Mutating a minibinder against an Intrasporangiaceae DUF6036 protein

The starting design was a helical minibinder of 94 residues that lay against a DUF6036 domain-containing protein from Intrasporangiaceae, using its third and fourth helices and the loop between them. All structures and binding outcomes here were computed, and none was measured in an experiment.

Target sequence: MNFDFDATQIRQLLDELDERLRAAGIAATVYVVGGAAISLHLPETERRTQDIDGITSEVRLAEIIAQMADELGLPEGWLNGAARPFLPPIPADALTPPTSPGLRVQLASLEQLLAMKLAAGRARDRGDIVALANALQVDPDEAILLTHEAYGTDALELLTTLEDVKSDAHALIPRRPKH

Starting binder sequence: MSEEDRRDIAELERLIEQLLAIDNPDAQEIGRRLEHLLEMYRRGESWAVIRREYRRILEDKFSSFLMDPLLPTVIDFGFILRRLSRRREERRRQ

Backbone model:
Amino acid sequence: MNFDFDATQIRQLLDELDERLRAAGIAATVYVVGGAAISLHLPETERRTQDIDGITSEVRLAEIIAQMADELGLPEGWLNGAARPFLPPIPADALTPPTSPGLRVQLASLEQLLAMKLAAGRARDRGDIVALANALQVDPDEAILLTHEAYGTDALELLTTLEDVKSDAHALIPRRPKH
Amino acid sequence: MSEEDRRDIAELERLIEQLLAIDNPDAQEIGRRLEHLLEMYRRGESWAVIRREYRRILEDKFSSFLMDPLLPTVIDFGFILRRLSRRREERRRQ
């Protein structure tokens, strides 16, 4: 009953979805965020996740995702959109479907992933914040700036405060030597 | 209360009524929860307190991987309510 995906399993699930979409003649894009996106960007961290968090504009995915859950013994929400209302503005073409049937997987950038983790402000995300900051080679001040740049003032302040982002960045991200 | 505050309250009420008028139980529930946020504002609750409930609405109602046509309305509501709340807080600081 415990569900725990590594990067290989995430890719296998997305490949199966792609095959089903091709068979159905459906072209769709999924914009992937959260732990699954981190696992796919940084497979050397061996990060595991309990779900794939993402969004799509293709409504026909819902039935295929449910069929996969039933047929493969996956939990109901193995692909979900829990982060959707908390996303920074996404790239304008992030959900543009491919020109032929199948799945396009679009990963949120490392910058957007770090910004989302800092805006969420959850203690359980400490490892992710450290890993993302290291991959980006940013210190706390740079992480604060990129979070503010990702959301903009109005959207960030809708969800959290800049003060809380600053506090968390300084507490969690090591200062880096200047060169 | 400033004229800007009155315009914002009127727009918040309009968005609530828009949702309540939709013949869909989920839309109507969202409308009622947004109405509760406006009530919290009227009772004098700070934006920090209202934001916690606003985030719960987002989490409860908008976790689907599909684009929800109601989400832009709820986001607009949040922006308006935040600026209304923050203006009142700024006036209280003197």

The binder covered three patches. At one, its Trp47, Arg51, Tyr54, Ile75 and Phe79 gathered around target Leu158, while its Arg82 formed a salt bridge with target Glu157. At another, binder Arg55, Leu58, Glu59, Phe62 and Leu71 covered the rings of target Pro85 and Phe86. At the third, binder Ser63 made backbone hydrogen bonds with target Gly81 and Ala82, and binder Phe65 nestled among target Thr56, Leu61, Ala62, Ile65 and Asn80.

Each step introduced mutations into the template, meaning the best binder so far, and was judged against it.

1. G78L was predicted to bind much more weakly. Binder Gly78, in helix 4, had only grazed target Leu158, and with leucine there the binder could not be placed reliably. Glycine may have left room for the helix to approach Leu158, room that a branched side chain would take away. The starting design remained the template.

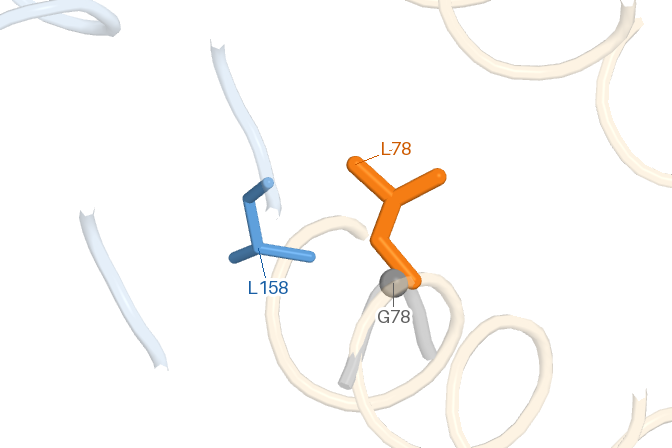
G78L beside target Leu158, with the old side chain in gray, the new one in orange and the target residue in blue. Throughout, dashed lines are the polar contacts of just the one model drawn; the description keeps to bonds found in a majority of the models.

2. W47R left predicted affinity about the same. In helix 3, binder Trp47 had rested against target Leu158, whereas arginine formed a salt bridge with neighboring Glu157. Binder Arg55 gained a hydrogen bond to the target Ala120 backbone, while binder Arg51 lost its bond to target Thr160, among other shifts. Gains and losses apparently balanced, suggesting that this position could use either the hydrophobic or the acidic neighbor. The mutation was not kept.

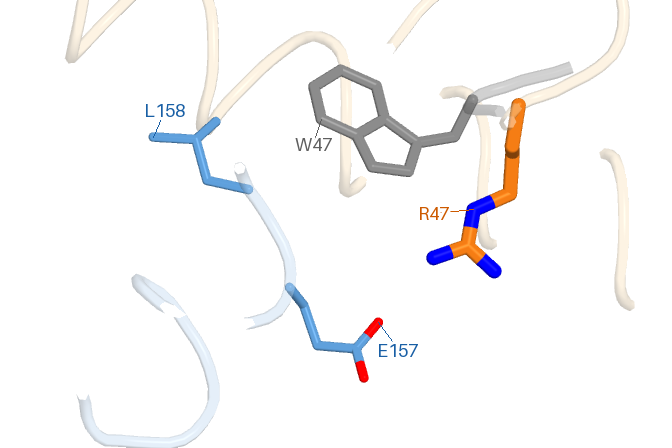
W47R with target Glu157 and Leu158.

3. With W47S/R55M, predicted affinity decreased sharply. No dependable pose emerged, so only the old contacts offered clues. Serine is too short to replace tryptophan against target Leu158. Methionine might still cover target Phe86, but it cannot donate the hydrogen bond that binder Arg55 had made to the target Leu159 backbone. Either loss could have mattered, and both mutations were dropped.

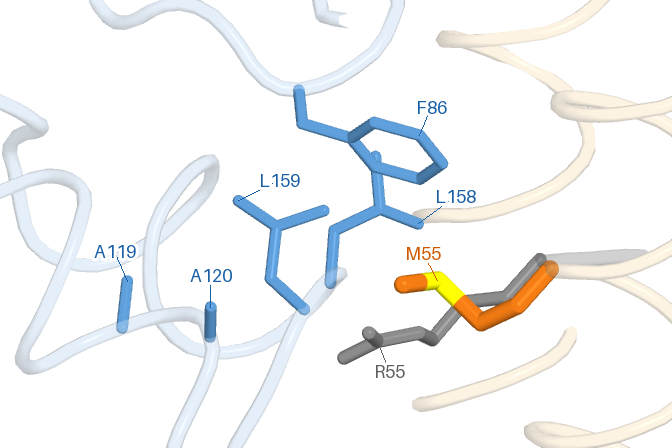
R55M with target Phe86, Ala119, Ala120, Leu158 and Leu159.

4. E17D/E59A was predicted to bind more tightly. Binder position 17, in helix 1, had no lasting target contact before or after. In helix 3, Ala59 touched target Phe86 as the glutamate had, and binder Arg55 gained packing against target Leu159. Removing a carboxylate beside an aromatic, hydrophobic surface was a plausible benefit, although neither mutation was tested alone. The double mutant became the template.

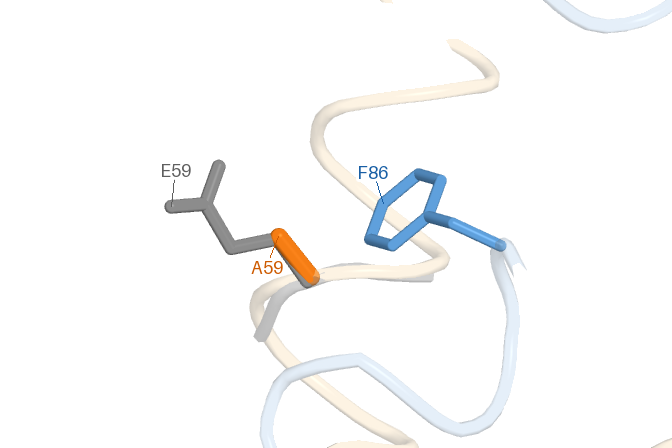
E59A beside target Phe86.

5. W47D/S63I brought a large decrease in predicted affinity. In the new template, binder Trp47 both touched target Leu158 and hydrogen bonded to the Glu157 backbone. Aspartate held neither contact and put a negative charge near an acidic stretch. Binder Ile63 kept the backbone bond to target Gly81 but not the one to Ala82. Despite some new packing elsewhere, binder Arg51 also lost its hold on target Leu158 and its hydrogen bond to Thr160. With two patches disturbed, the cost could not be assigned to one mutation, and the pair was set aside.

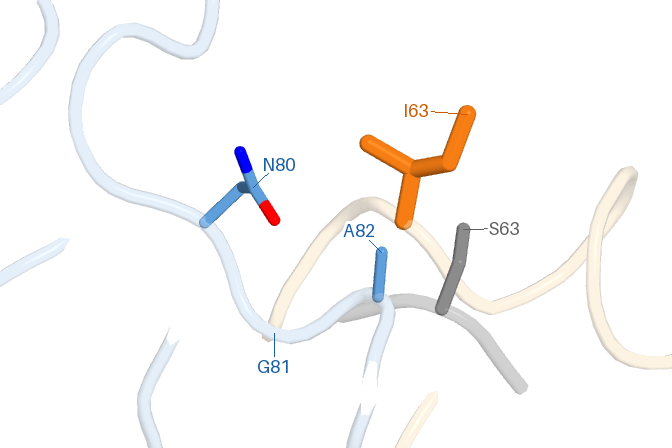
S63I with target Asn80, Gly81 and Ala82.

6. The F65W variant was predicted to bind more weakly. At the start of helix 4, tryptophan retained the backbone hydrogen bond to target Thr56 and the packing against Thr56, Ala62, Ile65 and Asn80, but no longer touched Leu61. The larger indole probably fitted this site less neatly than a phenyl ring. The template kept Phe65.

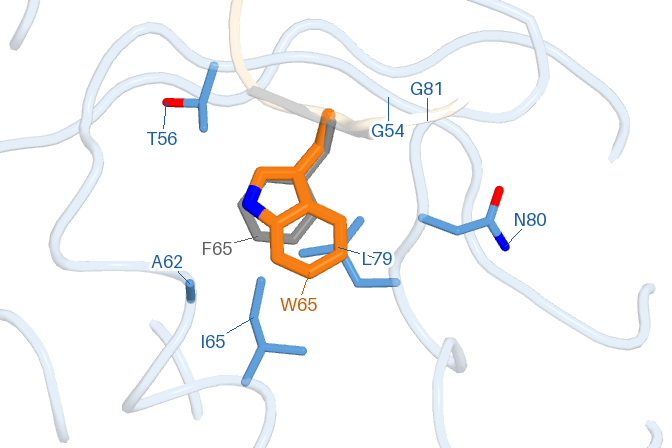
F65W among target Gly54, Thr56, Ala62, Ile65, Leu79, Asn80 and Gly81.

7. Predicted affinity fell steeply with L58W/S63H. Binder Leu58, in helix 3, had lain against target Pro85 and Phe86, and binder Ser63 had paired with the backbone of the nearby target loop. Bulky rings could have crowded either close approach, but the variant's placement was too uncertain to show this. It was discarded.

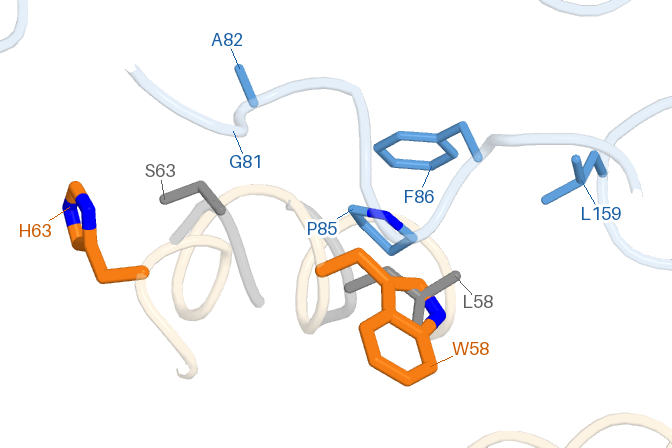
L58W/S63H laid onto the earlier design's pose, with target Gly81, Ala82, Pro85, Phe86 and Leu159.

8. W47N/R51T was predicted to bind far more weakly. These binder positions lay a turn apart on helix 3, and both had touched target Leu158. Arg51 had also reached along target Leu159 and Thr160 and hydrogen bonded to the latter's backbone. The variant gave no trustworthy pose, perhaps because two short polar side chains could not span the same distance. The template was unchanged.

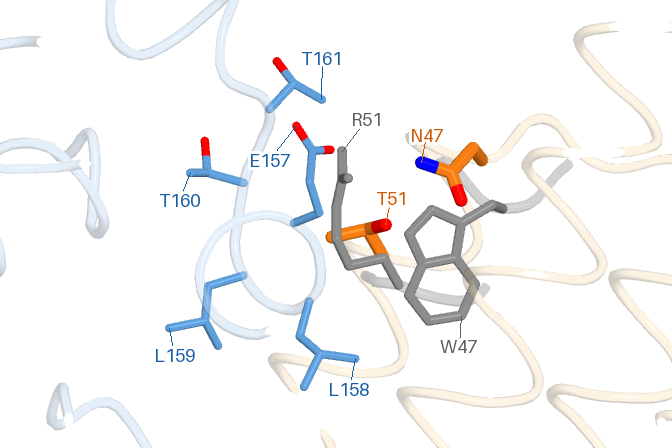
W47N/R51T with target Glu157, Leu158, Leu159, Thr160 and Thr161.

9. For L58Y/S63L, predicted affinity decreased greatly. As in step 7, an aromatic residue replaced the binder leucine facing target Pro85 and Phe86, the loop serine grew larger, and no clear binding arrangement resulted. The two steps suggested limited room at one or both positions, without distinguishing them. Neither mutation was retained.

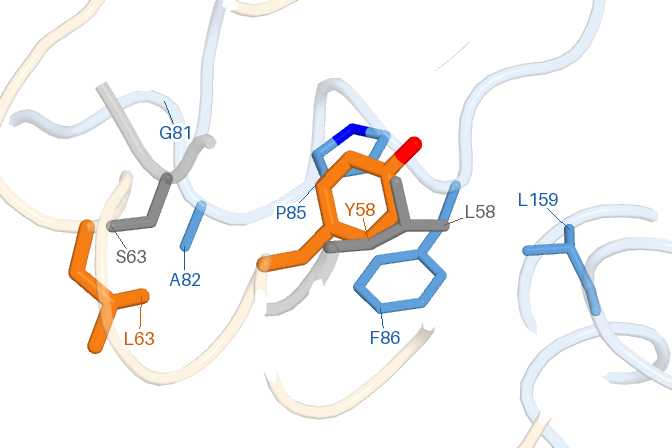
L58Y/S63L with target Gly81, Ala82, Pro85, Phe86 and Leu159.

10. The binder carrying W47N/F62S was predicted to bind much more weakly. Its Asn47 gave up the contacts with target Glu157 and Leu158, and its loop residue Ser62 lost the phenylalanine's contact with target Pro85. Binder Arg55 also slipped off target Phe86, and binder Arg51 moved its hydrogen bond from target Thr160 to Glu157. Aromatic rings pack well against leucine and proline, so removing both probably cost more than the rearrangement recovered. The pair was not carried forward.

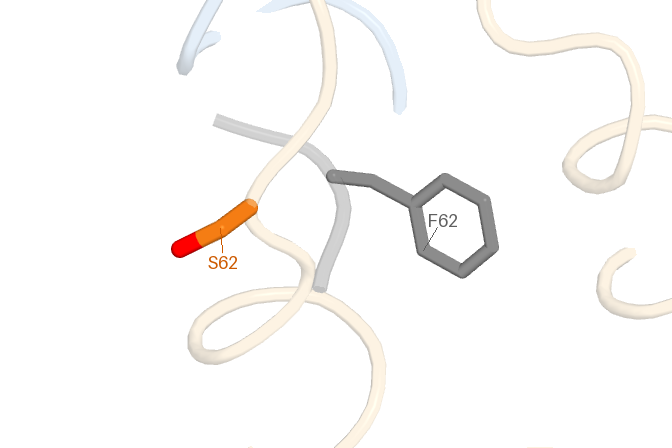
F62S, with the old binder laid onto the new pose and no target residue near enough to draw.

11. G78M decreased predicted affinity. Methionine packed against target Leu158, which the glycine had hardly reached, and binder Arg51 gained a hydrogen bond to the target Glu157 backbone. However, binder Arg55 lost its packing with target Leu159, and binder Ala59 parted from target Phe86. Filling this space seemed to unsettle helix 3. The penalty was milder than with leucine on the earlier template, possibly because methionine is unbranched and flexible. Glycine stayed.

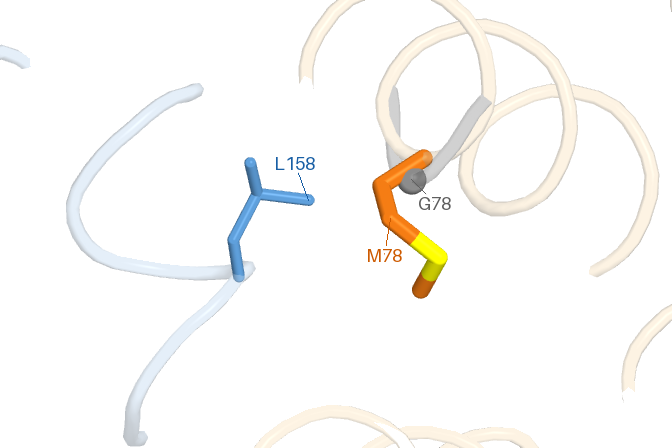
G78M beside target Leu158.

12. F79H/R82K made no appreciable difference to predicted affinity. In helix 4, binder His79 still touched target Asp154 and Leu158, though not Ala155. Binder Lys82 stayed against target Glu157 but exchanged the salt bridge for a hydrogen bond to the Asp154 backbone. A flat ring and a long basic side chain were both preserved, which may explain the tolerance. The template kept its original residues there.

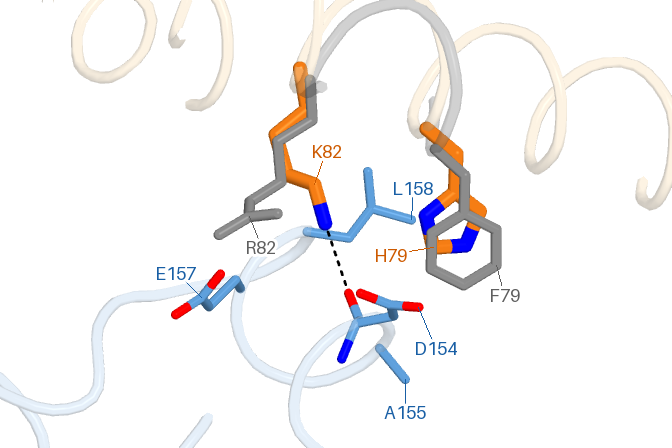
F79H/R82K with target Asp154, Ala155, Glu157 and Leu158.

13. S64G/F65W was predicted to bind more weakly. Binder loop position 64 only brushed target Gly81 and Arg84, whether serine or glycine. This time Trp65 kept all of the phenylalanine's partners, including target Leu61, and binder Met67 gained a backbone bond with target Thr56 and packing against Ser57. The contacts therefore did not explain the decrease. The outcome matched F65W alone, but cautioned against blaming that result solely on the Leu61 contact. Both mutations were dropped.

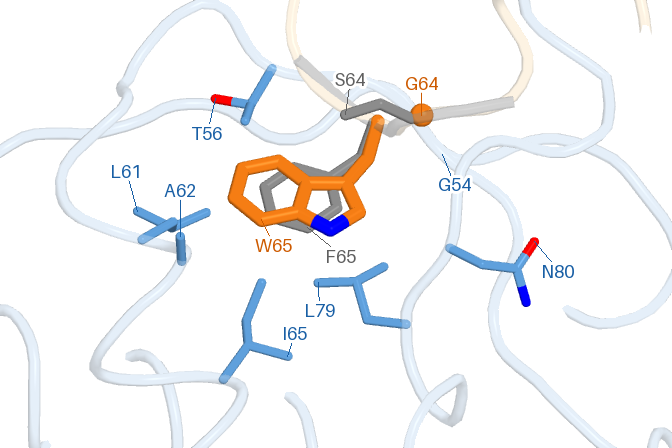
S64G/F65W with target Gly54, Thr56, Leu61, Ala62, Ile65, Leu79 and Asn80.

14. Predicted affinity decreased with S85Y. Neither residue at this position in binder helix 4 made a persistent target contact, but binder Arg82, a turn away, lost its packing against target Glu157. The tyrosine may have acted indirectly by disturbing that neighbor. It was not kept.

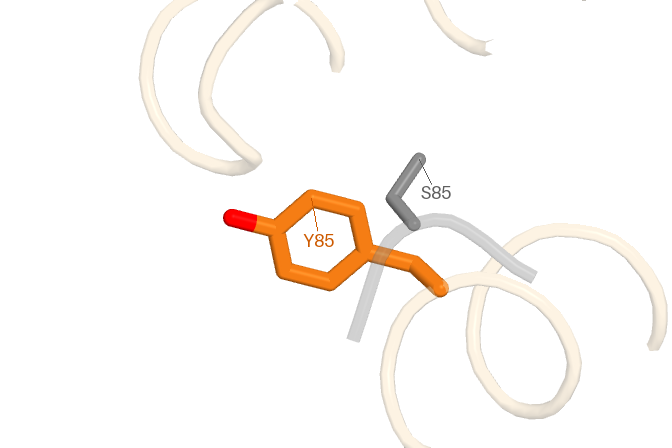
S85Y, with no target residue close enough to be drawn.

15. P69Y increased predicted affinity. Binder position 69, early in helix 4, had no stable target contact as proline or tyrosine. Nearby, binder Phe65 gained packing against target Gly54 and Gly81 while losing Ala62 and its backbone bond to Thr56, and binder Ser63 lost its backbone bond to target Ala82. Replacing a rigid proline may have let this segment settle differently, though the mixed contact changes gave no clear explanation. This variant became the template.

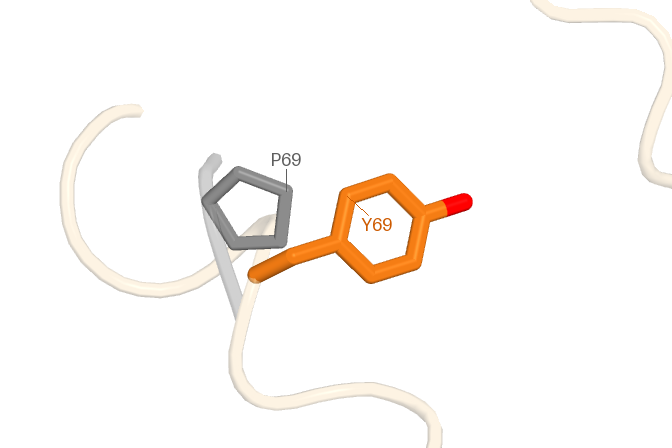
P69Y, with no target residue near enough to appear.

The best design overall was the variant from step 15, carrying E17D/E59A/P69Y. It was predicted to bind more tightly than the starting design, and its interface was modelled with confidence. It still covered all three patches, and it included a salt bridge from binder Asp68 to target Arg84.

Final binder sequence: MSEEDRRDIAELERLIDQLLAIDNPDAQEIGRRLEHLLEMYRRGESWAVIRREYRRILADKFSSFLMDYLLPTVIDFGFILRRLSRRREERRRQ

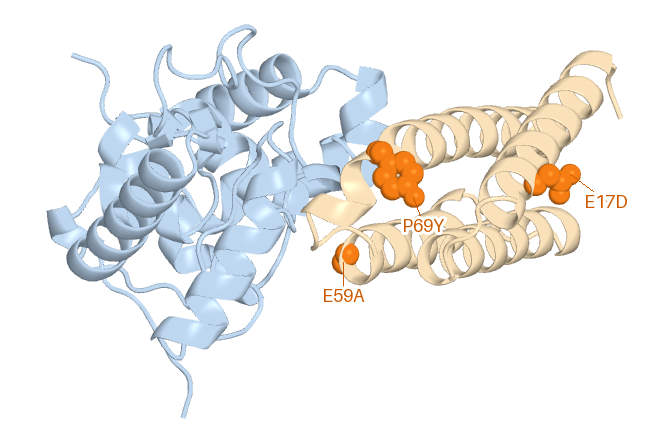
The final complex, with the target in pale blue, the binder in pale orange and the side chains of E17D/E59A/P69Y as orange spheres.

For this target, the predictions favored a binder that surrounded target Leu158 with large side chains, at binder positions 47, 51, 54, 75 and 79, while leaving space at Gly78. Position 47 accepted tryptophan or arginine, and histidine at 79 was tolerated together with lysine at 82. Binder Arg51 and Arg55 supplied both packing and hydrogen bonds to the target backbone. Over target Pro85 and Phe86, the favored binder surface was nonpolar, with Leu58, Ala59, Phe62 and Leu71. Near target Thr56 and Gly81, it had a small serine at 63 and phenylalanine rather than tryptophan at 65. Outside the direct contacts, tyrosine was preferred to proline at binder position 69, and serine to tyrosine at 85.

The predictions disfavored added bulk at binder position 78, enlarging 58 and 63 together, and every pair that put a short polar residue at 47, although the accompanying mutations at 51, 55, 62 or 63 may have borne some or all of that cost.